Student: Which surface of the target, a DUF1801 domain-containing protein from Bacteroidota, does this nanobody cover?

Target: MRNDTLFSTVEAYWAAQPSQTLPRLLELRAFILEVAPQAEERINYNIPAYALVPGGKRDQQILIAGYARHVGFYPSPAVISHFAQELAGYEQGKGSVQFSIQDALPRDLILRMVRYRMERLEKEGK

Starting nanobody: QVQLVETGGGLVQPGGSLRLSCTASGFIFSRYFMTWYRQAPGKQRELVAVIFRSGDLTNYTDSVRGRFTISRDNTKNMVYLQMNSLKPEDTAVYYCNVNSSGSWGQGTQVTVSS

This is the structural model for those sequences.
């Protein structure tokens, strides 16, 4: 999806999301913050980013995005690879997975993916 | 402890108006966006409206856009939902919520009936 609007805050991003997508996107955000309540929320790459360590950059972030018919979850290539079998039924890329707005979000799976990402960052000394 | 108290529901004819209020306590109200949800009998709870921290930015589900207005008063820890041009399809229990807590109040019943 091409996005011509530049967002300076996550609130501006939320306000611009399609009304059919926003509930799923906010739910996805809530799952991330349930596992990582101290994550730093900001805009990166013009979409919401959750830095899992203080001042964390792209490689220490989880990103999410809203689209017309799905939400995107960007937990990292390592996370996608680790959960490959459980993600087999979803559209995915190297570091991303899409969840249709027509379906319930897989809460337990998402929580485990976020926990796994945090565990990897702890072991990497970050 | 997060507490959310919804008031202002009632019985109203189609085309009528109601104003819902939500009193929030137990958290720093101005730090969080607030939402209204509703749940009709036999249906899942659905988002109605969201208002962000300053009150300048909002979003609505399509079925209420142009008829409902969400607002907040950060000095009183209140969030409101002005509902105009009510339809029978708006009949539901309405809940306010802070999305960071997962806590729910008891809700307020809105019934739109001819």
């Amino acid at each position: 999806m091409r996005n011509d609007t530049l967002f300076s805050t996550v609130e501006a991003y939320w306000a611009a999301q399609p009304s059919q997508t926003l509930p799923r996107l906010l739910e996805l955000r809530a799952f991330i913050l349930e596992v990582a309540p101290q994550a730093e929320e900001r805009i990166n790459y013009n979409i919401p980013a959750y830095a899992l360590v203080p001042g964390g950059k792209r490689d220490q972030q989880i990103l999410i995005a809203g689209y017309a018919r799905h939400v995107g979850f960007y937990p990292s290539p390592a996370v996608i690879s680790h959960f490959a079998q459980e993600l087999a039924g979803y559209e995915q890329g190297k570091g991303s997975v899409q969840f249709s707005i027509q379906d319930a979000l897989p809460r337990d799976l998402i929580l485990r993916m976020v926990r796994y990402r945090m565990e990897r960052l702890e072991k990497e000394g970050k | 402890q997060v507490q959310l108290v919804e008031t202002g529901g009632g019985l109203v004819q189609p085309g009528g108006s109601l104003r819902l209020s939500c009193t929030a306590s137990g958290f720093i109200f101005s730090r969080y966006f607030m939402t209204w949800y509703r749940q009709a009998p036999g249906k899942q709870r659905e988002l109605v409206a969201v208002i962000f921290r300053s009150g300048d930015l909002t979003n609505y589900t399509d079925s209420v856009r142009g008829r409902f207005t969400i607002s907040r008063d950060n000095t009183k820890n209140m969030v409101y939902l002005q509902m105009n041009s009510l339809k029978p399809e708006d009949t539901a229990v309405y809940y306010c919520n802070v999305n960071s807590s997962g806590s729910w109040g008891q809700g307020t019943q809105v019934t739109v009936s001819s």

Tutor: A mostly helical patch, running from the target's Glu11, Trp14 and Ala15 across to Leu22, Leu26 and Arg29. Numbering is sequential along each chain, not by an antibody scheme. All the structures and changes in binding here come from computation, not from laboratory measurement.

Student: What happens with isoleucine in place of Leu57 and aspartate in place of Asn59, in the binder's CDR2?

Tutor: Predicted affinity falls, and the candidate has no reliable pose. Leu57 lies against the target's Glu11, Ala12 and Ala15, while Asn59 hydrogen-bonds to the backbone of Trp14, Ala15 and Gln17. Aspartate lacks asparagine's hydrogen-bond donor, which may matter, but either edit could be responsible.

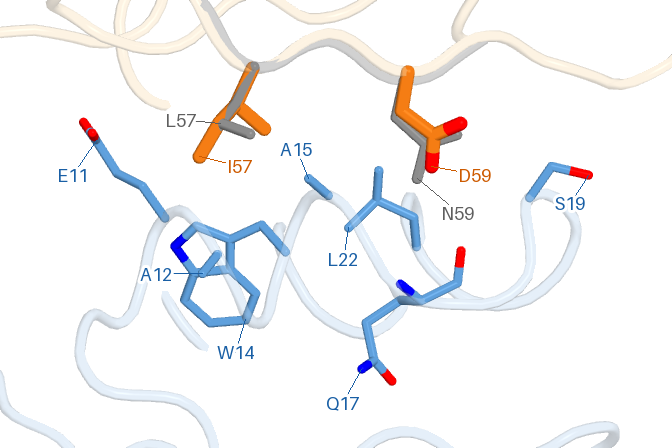
Ile57 and Asp59, overlaid on the earlier pose near Glu11, Trp14 and Ala15, with old side chains gray, new ones orange and target residues blue. Throughout, dashed lines are the polar contacts of just the one model drawn; a bond that most other predictions lack is treated as absent in the text.

Student: And tyrosine in place of Phe52, with lysine in place of Thr58?

Tutor: Predicted affinity drops, with no dependable pose. Phe52 nestles against the target's Glu11, Trp14 and Ala15, whereas Thr58 only grazes Ala15. An added hydroxyl might crowd that spot, though lysine's effect cannot be separated out.

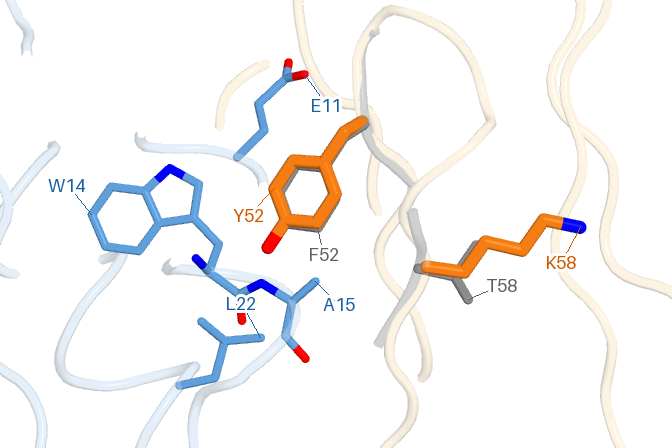
Tyr52 and Lys58, overlaid on the earlier pose near the target's Glu11, Trp14 and Ala15.

Student: What about proline in place of Gly55 and, in CDR3, asparagine in place of Ser100?

Tutor: Predicted affinity rises, making this the working design. Neither old residue touches the target steadily, nor does Pro55, but Asn100 brushes Leu26, Glu27 and Ala30. The binder's Ser54 and Asp62 gain backbone hydrogen bonds to Glu11 and Ser19 respectively, while its Phe33 leaves Arg29. Proline may stiffen CDR2 usefully, but neither edit can claim the credit alone.

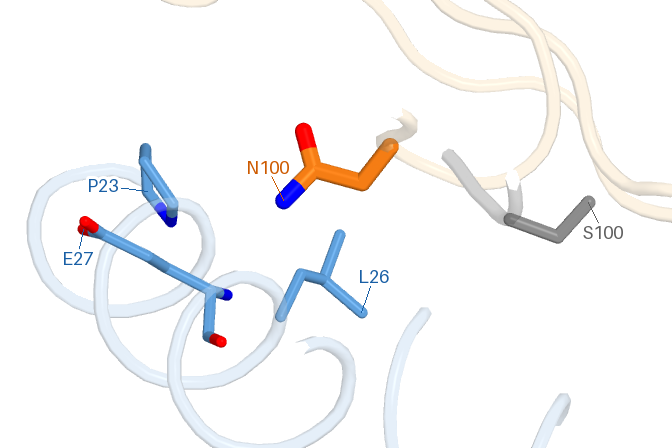
Asn100 near the target's Pro23, Leu26 and Glu27, with the old binder overlaid on the new pose.

Student: How does isoleucine in place of Ser54 fare?

Tutor: It lowers predicted affinity. The backbone hydrogen bond to the target's Glu11 gives way to a faint touch, and the binder's Asn59 packing on Ala15 and Asp62 backbone bond to Ser19 go too. A bulky, branched side chain may distort this loop.

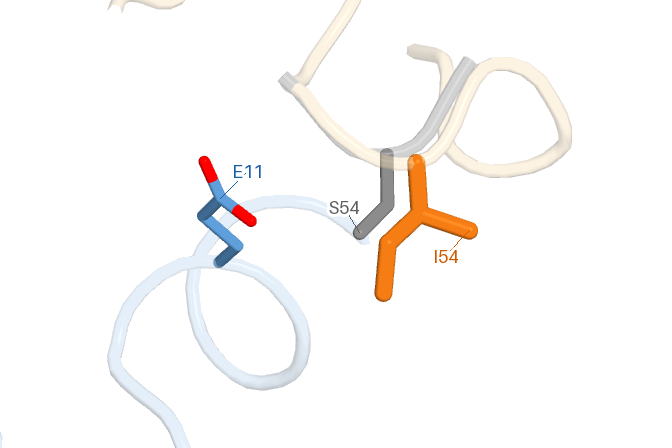
Isoleucine in place of Ser54, beside the target's Glu11.

Student: And aspartate in place of Ser54?

Tutor: Predicted affinity goes up, and this becomes the working design. The backbone bond to the target's Glu11 survives and the binder's Leu57 gains packing on Ala12, though Asp62 loses its backbone bond to Ser19. A small polar residue seems to suit the loop, even one sharing Glu11's charge.

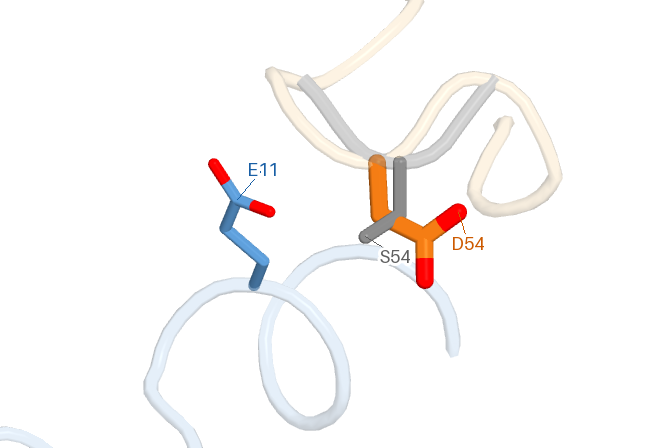
Aspartate in place of Ser54, beside the target's Glu11.

Student: What about lysine in place of Leu57 with glutamine in place of Asn59?

Tutor: Predicted affinity falls sharply, and the pose becomes uncertain. Lysine brings a charge where leucine covers the target's Ala12 and Ala15, and glutamine may overreach the backbone that Asn59 bonds to. Either could contribute.

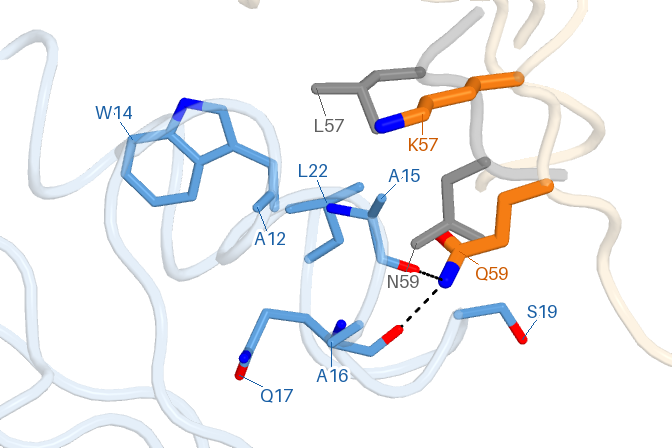
Lys57 and Gln59 near the target's Ala12, Trp14, Ala15 and Gln17.

Student: Suppose we put phenylalanine in place of Asn59 and, in CDR3, glutamate in place of Asn99?

Tutor: Predicted affinity holds about level, so the working design stays. Phe59 gives up the hydrogen bonds to the target's backbone and rests on Ser19 and Leu22. Glu99 forms a salt bridge with Arg29, which Asn99 hardly reaches. Gains and losses may cancel.

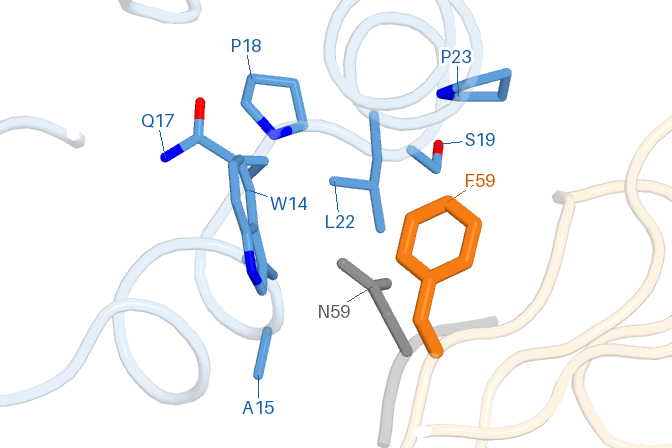
Phenylalanine in place of Asn59, near the target's Trp14, Ser19 and Leu22.

Student: And valine in place of Asn59, alone?

Tutor: That brings a fall in predicted affinity. Valine still touches the target's Ala15 and Leu22, but its side chain cannot hydrogen-bond, and the binder's Leu57 slips off Ala12. Modest packing apparently cannot replace asparagine's bonds.

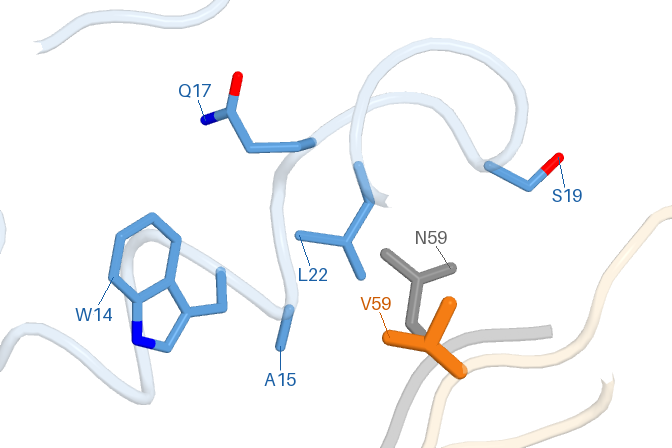
Valine in place of Asn59, near the target's Trp14, Ala15 and Leu22.

Student: What does tyrosine in place of Arg53, in CDR2, do?

Tutor: Predicted affinity plunges, leaving no trustworthy pose. Arg53 holds the target's Glu11 through a salt bridge, packing and a backbone hydrogen bond. Neutral tyrosine cannot supply the charge pairing, which probably anchors the loop.

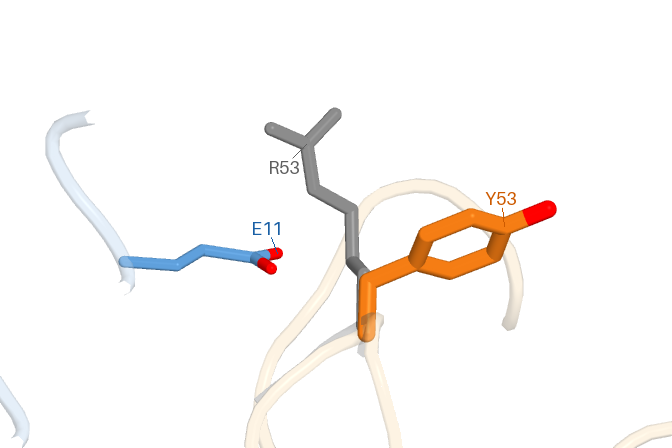
Tyrosine in place of Arg53, beside the target's Glu11.

Student: How about tyrosine in place of Phe33, in CDR1, with valine in place of Asn99?

Tutor: Predicted affinity rises steeply, and both edits enter the working design. Phe33 rests on the target's Leu26, whereas Tyr33 lies against Glu11, Trp14 and Arg29 and hydrogen-bonds to Trp14. Val99 trades asparagine's faint touch on Arg29 for packing on Leu26, a natural hydrophobic partner. The binder's Asn100 settles onto Ala30, while Asp62 loses its hydrogen bond to Ser19. The edits may cooperate, with valine covering what the ring vacates.

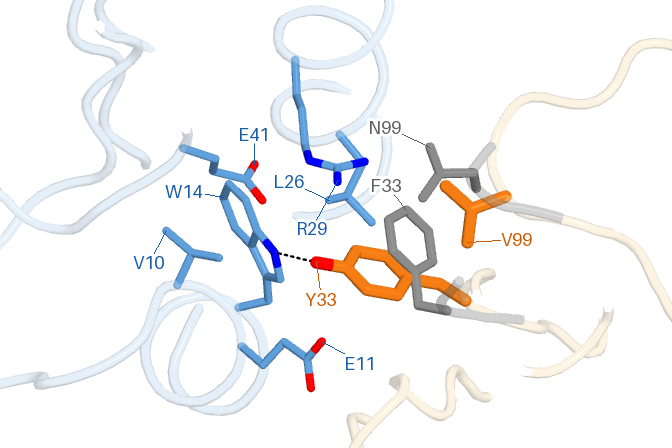
Tyr33 and Val99 near the target's Glu11, Trp14, Leu26 and Arg29.

Student: What follows from phenylalanine in place of Tyr33 and glycine in place of Asn100?

Tutor: A large fall in predicted affinity. Phe33 keeps the ring's packing and adds the target's Leu26, but cannot hydrogen-bond to Trp14, and Gly100 scarcely reaches Ala30. The binder's Arg53 also nears the like-charged Arg29, and Leu57 leaves Ala12. The missing hydroxyl and a floppier CDR3 are both plausible causes.

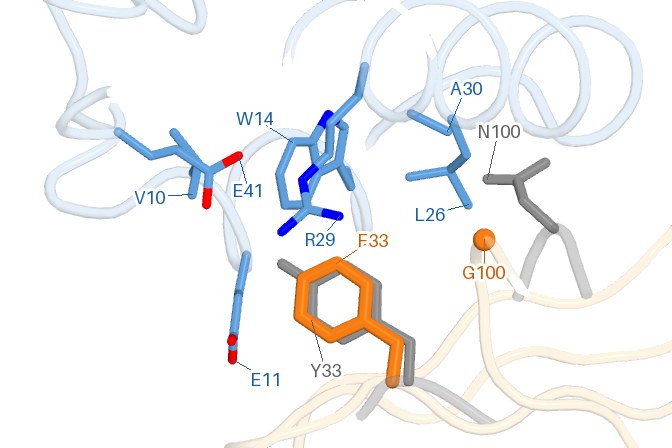
Phe33 and Gly100 near the target's Trp14, Leu26, Arg29 and Ala30.

Student: And leucine in place of Tyr33, with asparagine in place of Val99?

Tutor: Predicted affinity drops a long way. Leu33 reaches only the target's Leu26, giving up Glu11, Trp14 and Arg29, while Asn99 exchanges Leu26 for a glancing touch on Arg29. The binder's Asp62 regains its bond to Ser19, but Leu57 loses Ala12 and Asn100 loses Ala30. The thinner packing probably explains the fall.

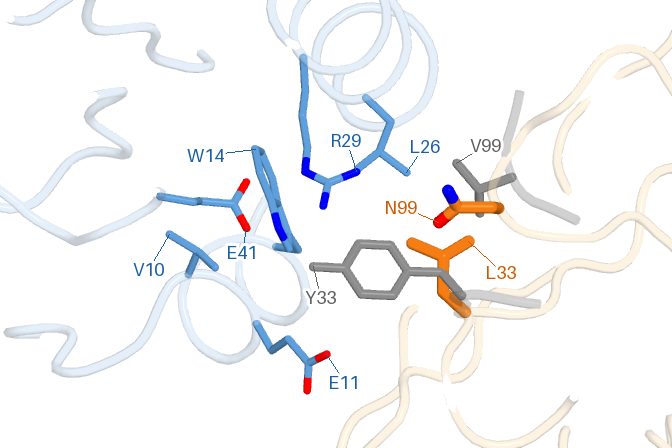
Leu33 and Asn99 near the target's Trp14, Leu26 and Arg29.

Student: What about leucine in place of Phe52 and asparagine in place of Leu57?

Tutor: Predicted affinity falls heavily, and no credible pose emerges. Both original residues cover the target's Glu11 and Ala15, with Phe52 also meeting Trp14. Leucine may be a poor substitute for that broad, flat ring.

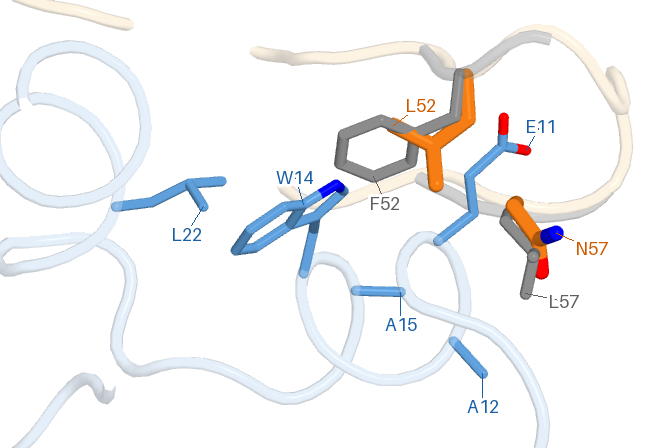
Leu52 and Asn57, overlaid on the earlier pose near the target's Glu11, Trp14 and Ala15.

Student: And asparagine in place of Leu57 by itself?

Tutor: Predicted affinity is essentially unchanged, and the working design keeps leucine. Asn57 loses the target's Ala12 but still lies against Glu11 and Ala15. This points to the loss of Phe52 as the main trouble in the previous candidate.

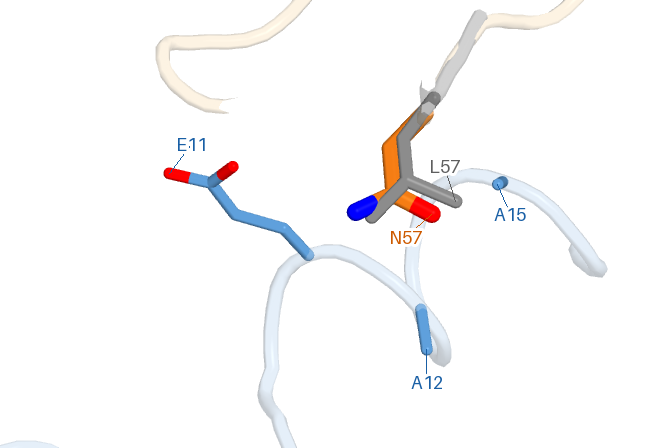
Asparagine in place of Leu57, near the target's Glu11, Ala12 and Ala15.

Student: What happens with tyrosine in place of both Phe52 and Arg53?

Tutor: Predicted affinity tumbles, with no convincing pose. The salt bridge to the target's Glu11 becomes impossible, and the ring beside Trp14 gains a hydroxyl. Tyr53 alone already causes a large fall, so this says little about Tyr52.

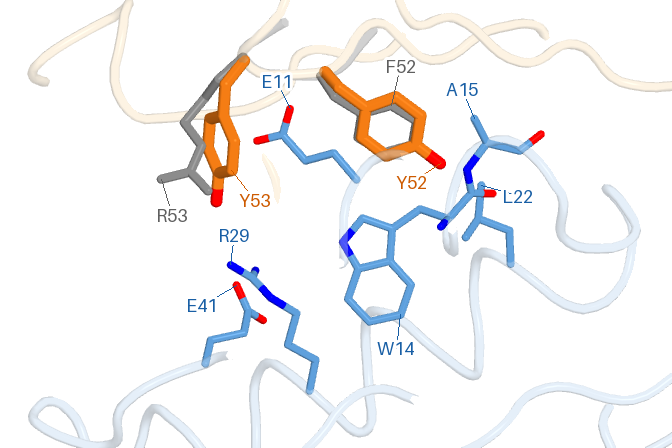
Tyr52 and Tyr53, overlaid on the earlier pose near the target's Glu11, Trp14 and Arg29.

Student: And glutamate in place of Tyr33, with tyrosine in place of Phe52?

Tutor: The fall in predicted affinity is large, and the pose is unresolved. Glutamate removes a ring lying against the target's Trp14 and would put negative charge near Glu11. Tyr52 may also disturb phenylalanine's fit, but its share is unknown.

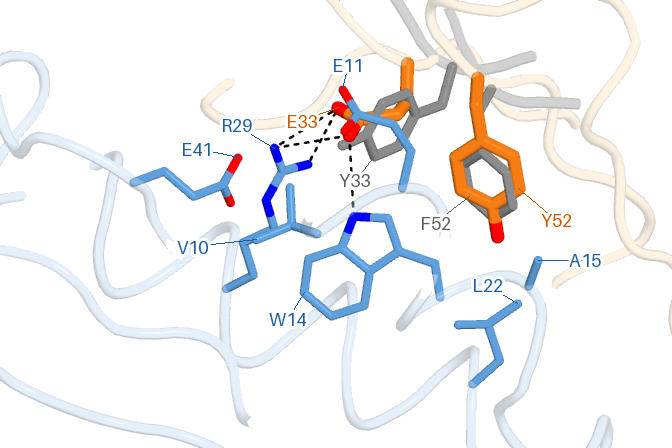
Glu33 and Tyr52, overlaid on the earlier pose near the target's Glu11, Trp14 and Arg29.

Student: Which design comes out best overall?

Tutor: The one carrying Tyr33, Asp54, Pro55, Val99 and Asn100. Its predicted affinity is far above the starting nanobody's, and its interface is modelled with confidence.

Final nanobody: QVQLVETGGGLVQPGGSLRLSCTASGFIFSRYYMTWYRQAPGKQRELVAVIFRDPDLTNYTDSVRGRFTISRDNTKNMVYLQMNSLKPEDTAVYYCNVVNSGSWGQGTQVTVSS

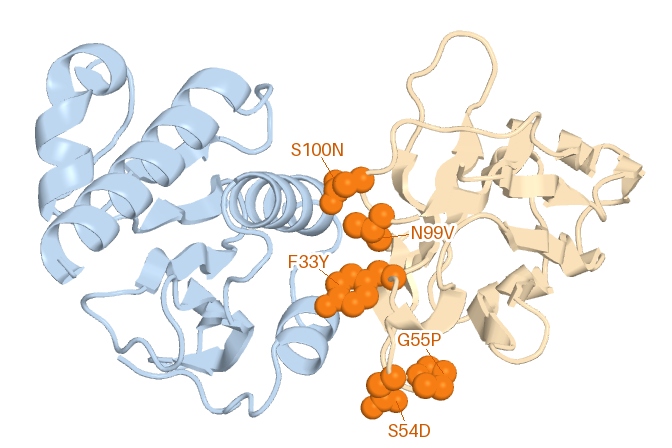
The whole final complex, with the target pale blue, the binder pale orange and side chains that differ from the start as orange spheres.

Student: So what does this target want from a binder?

Tutor: The predictions favor surrounding the target's Glu11 and Trp14 with a positive Arg53, an aromatic Phe52 and a Tyr33 that both packs and hydrogen-bonds. They favor a small polar residue at binder position 54 and Asn59 against the target's backbone, with hydrophobic Val99 on Leu26 and Asn100 on Ala30. Position 57 accepts leucine or asparagine.

They disfavor tyrosine at 53, isoleucine at 54, valine at 59 and, probably, leucine at 52. Replacing Tyr33 or putting tyrosine at 52 also looks risky, though that evidence comes only from paired edits.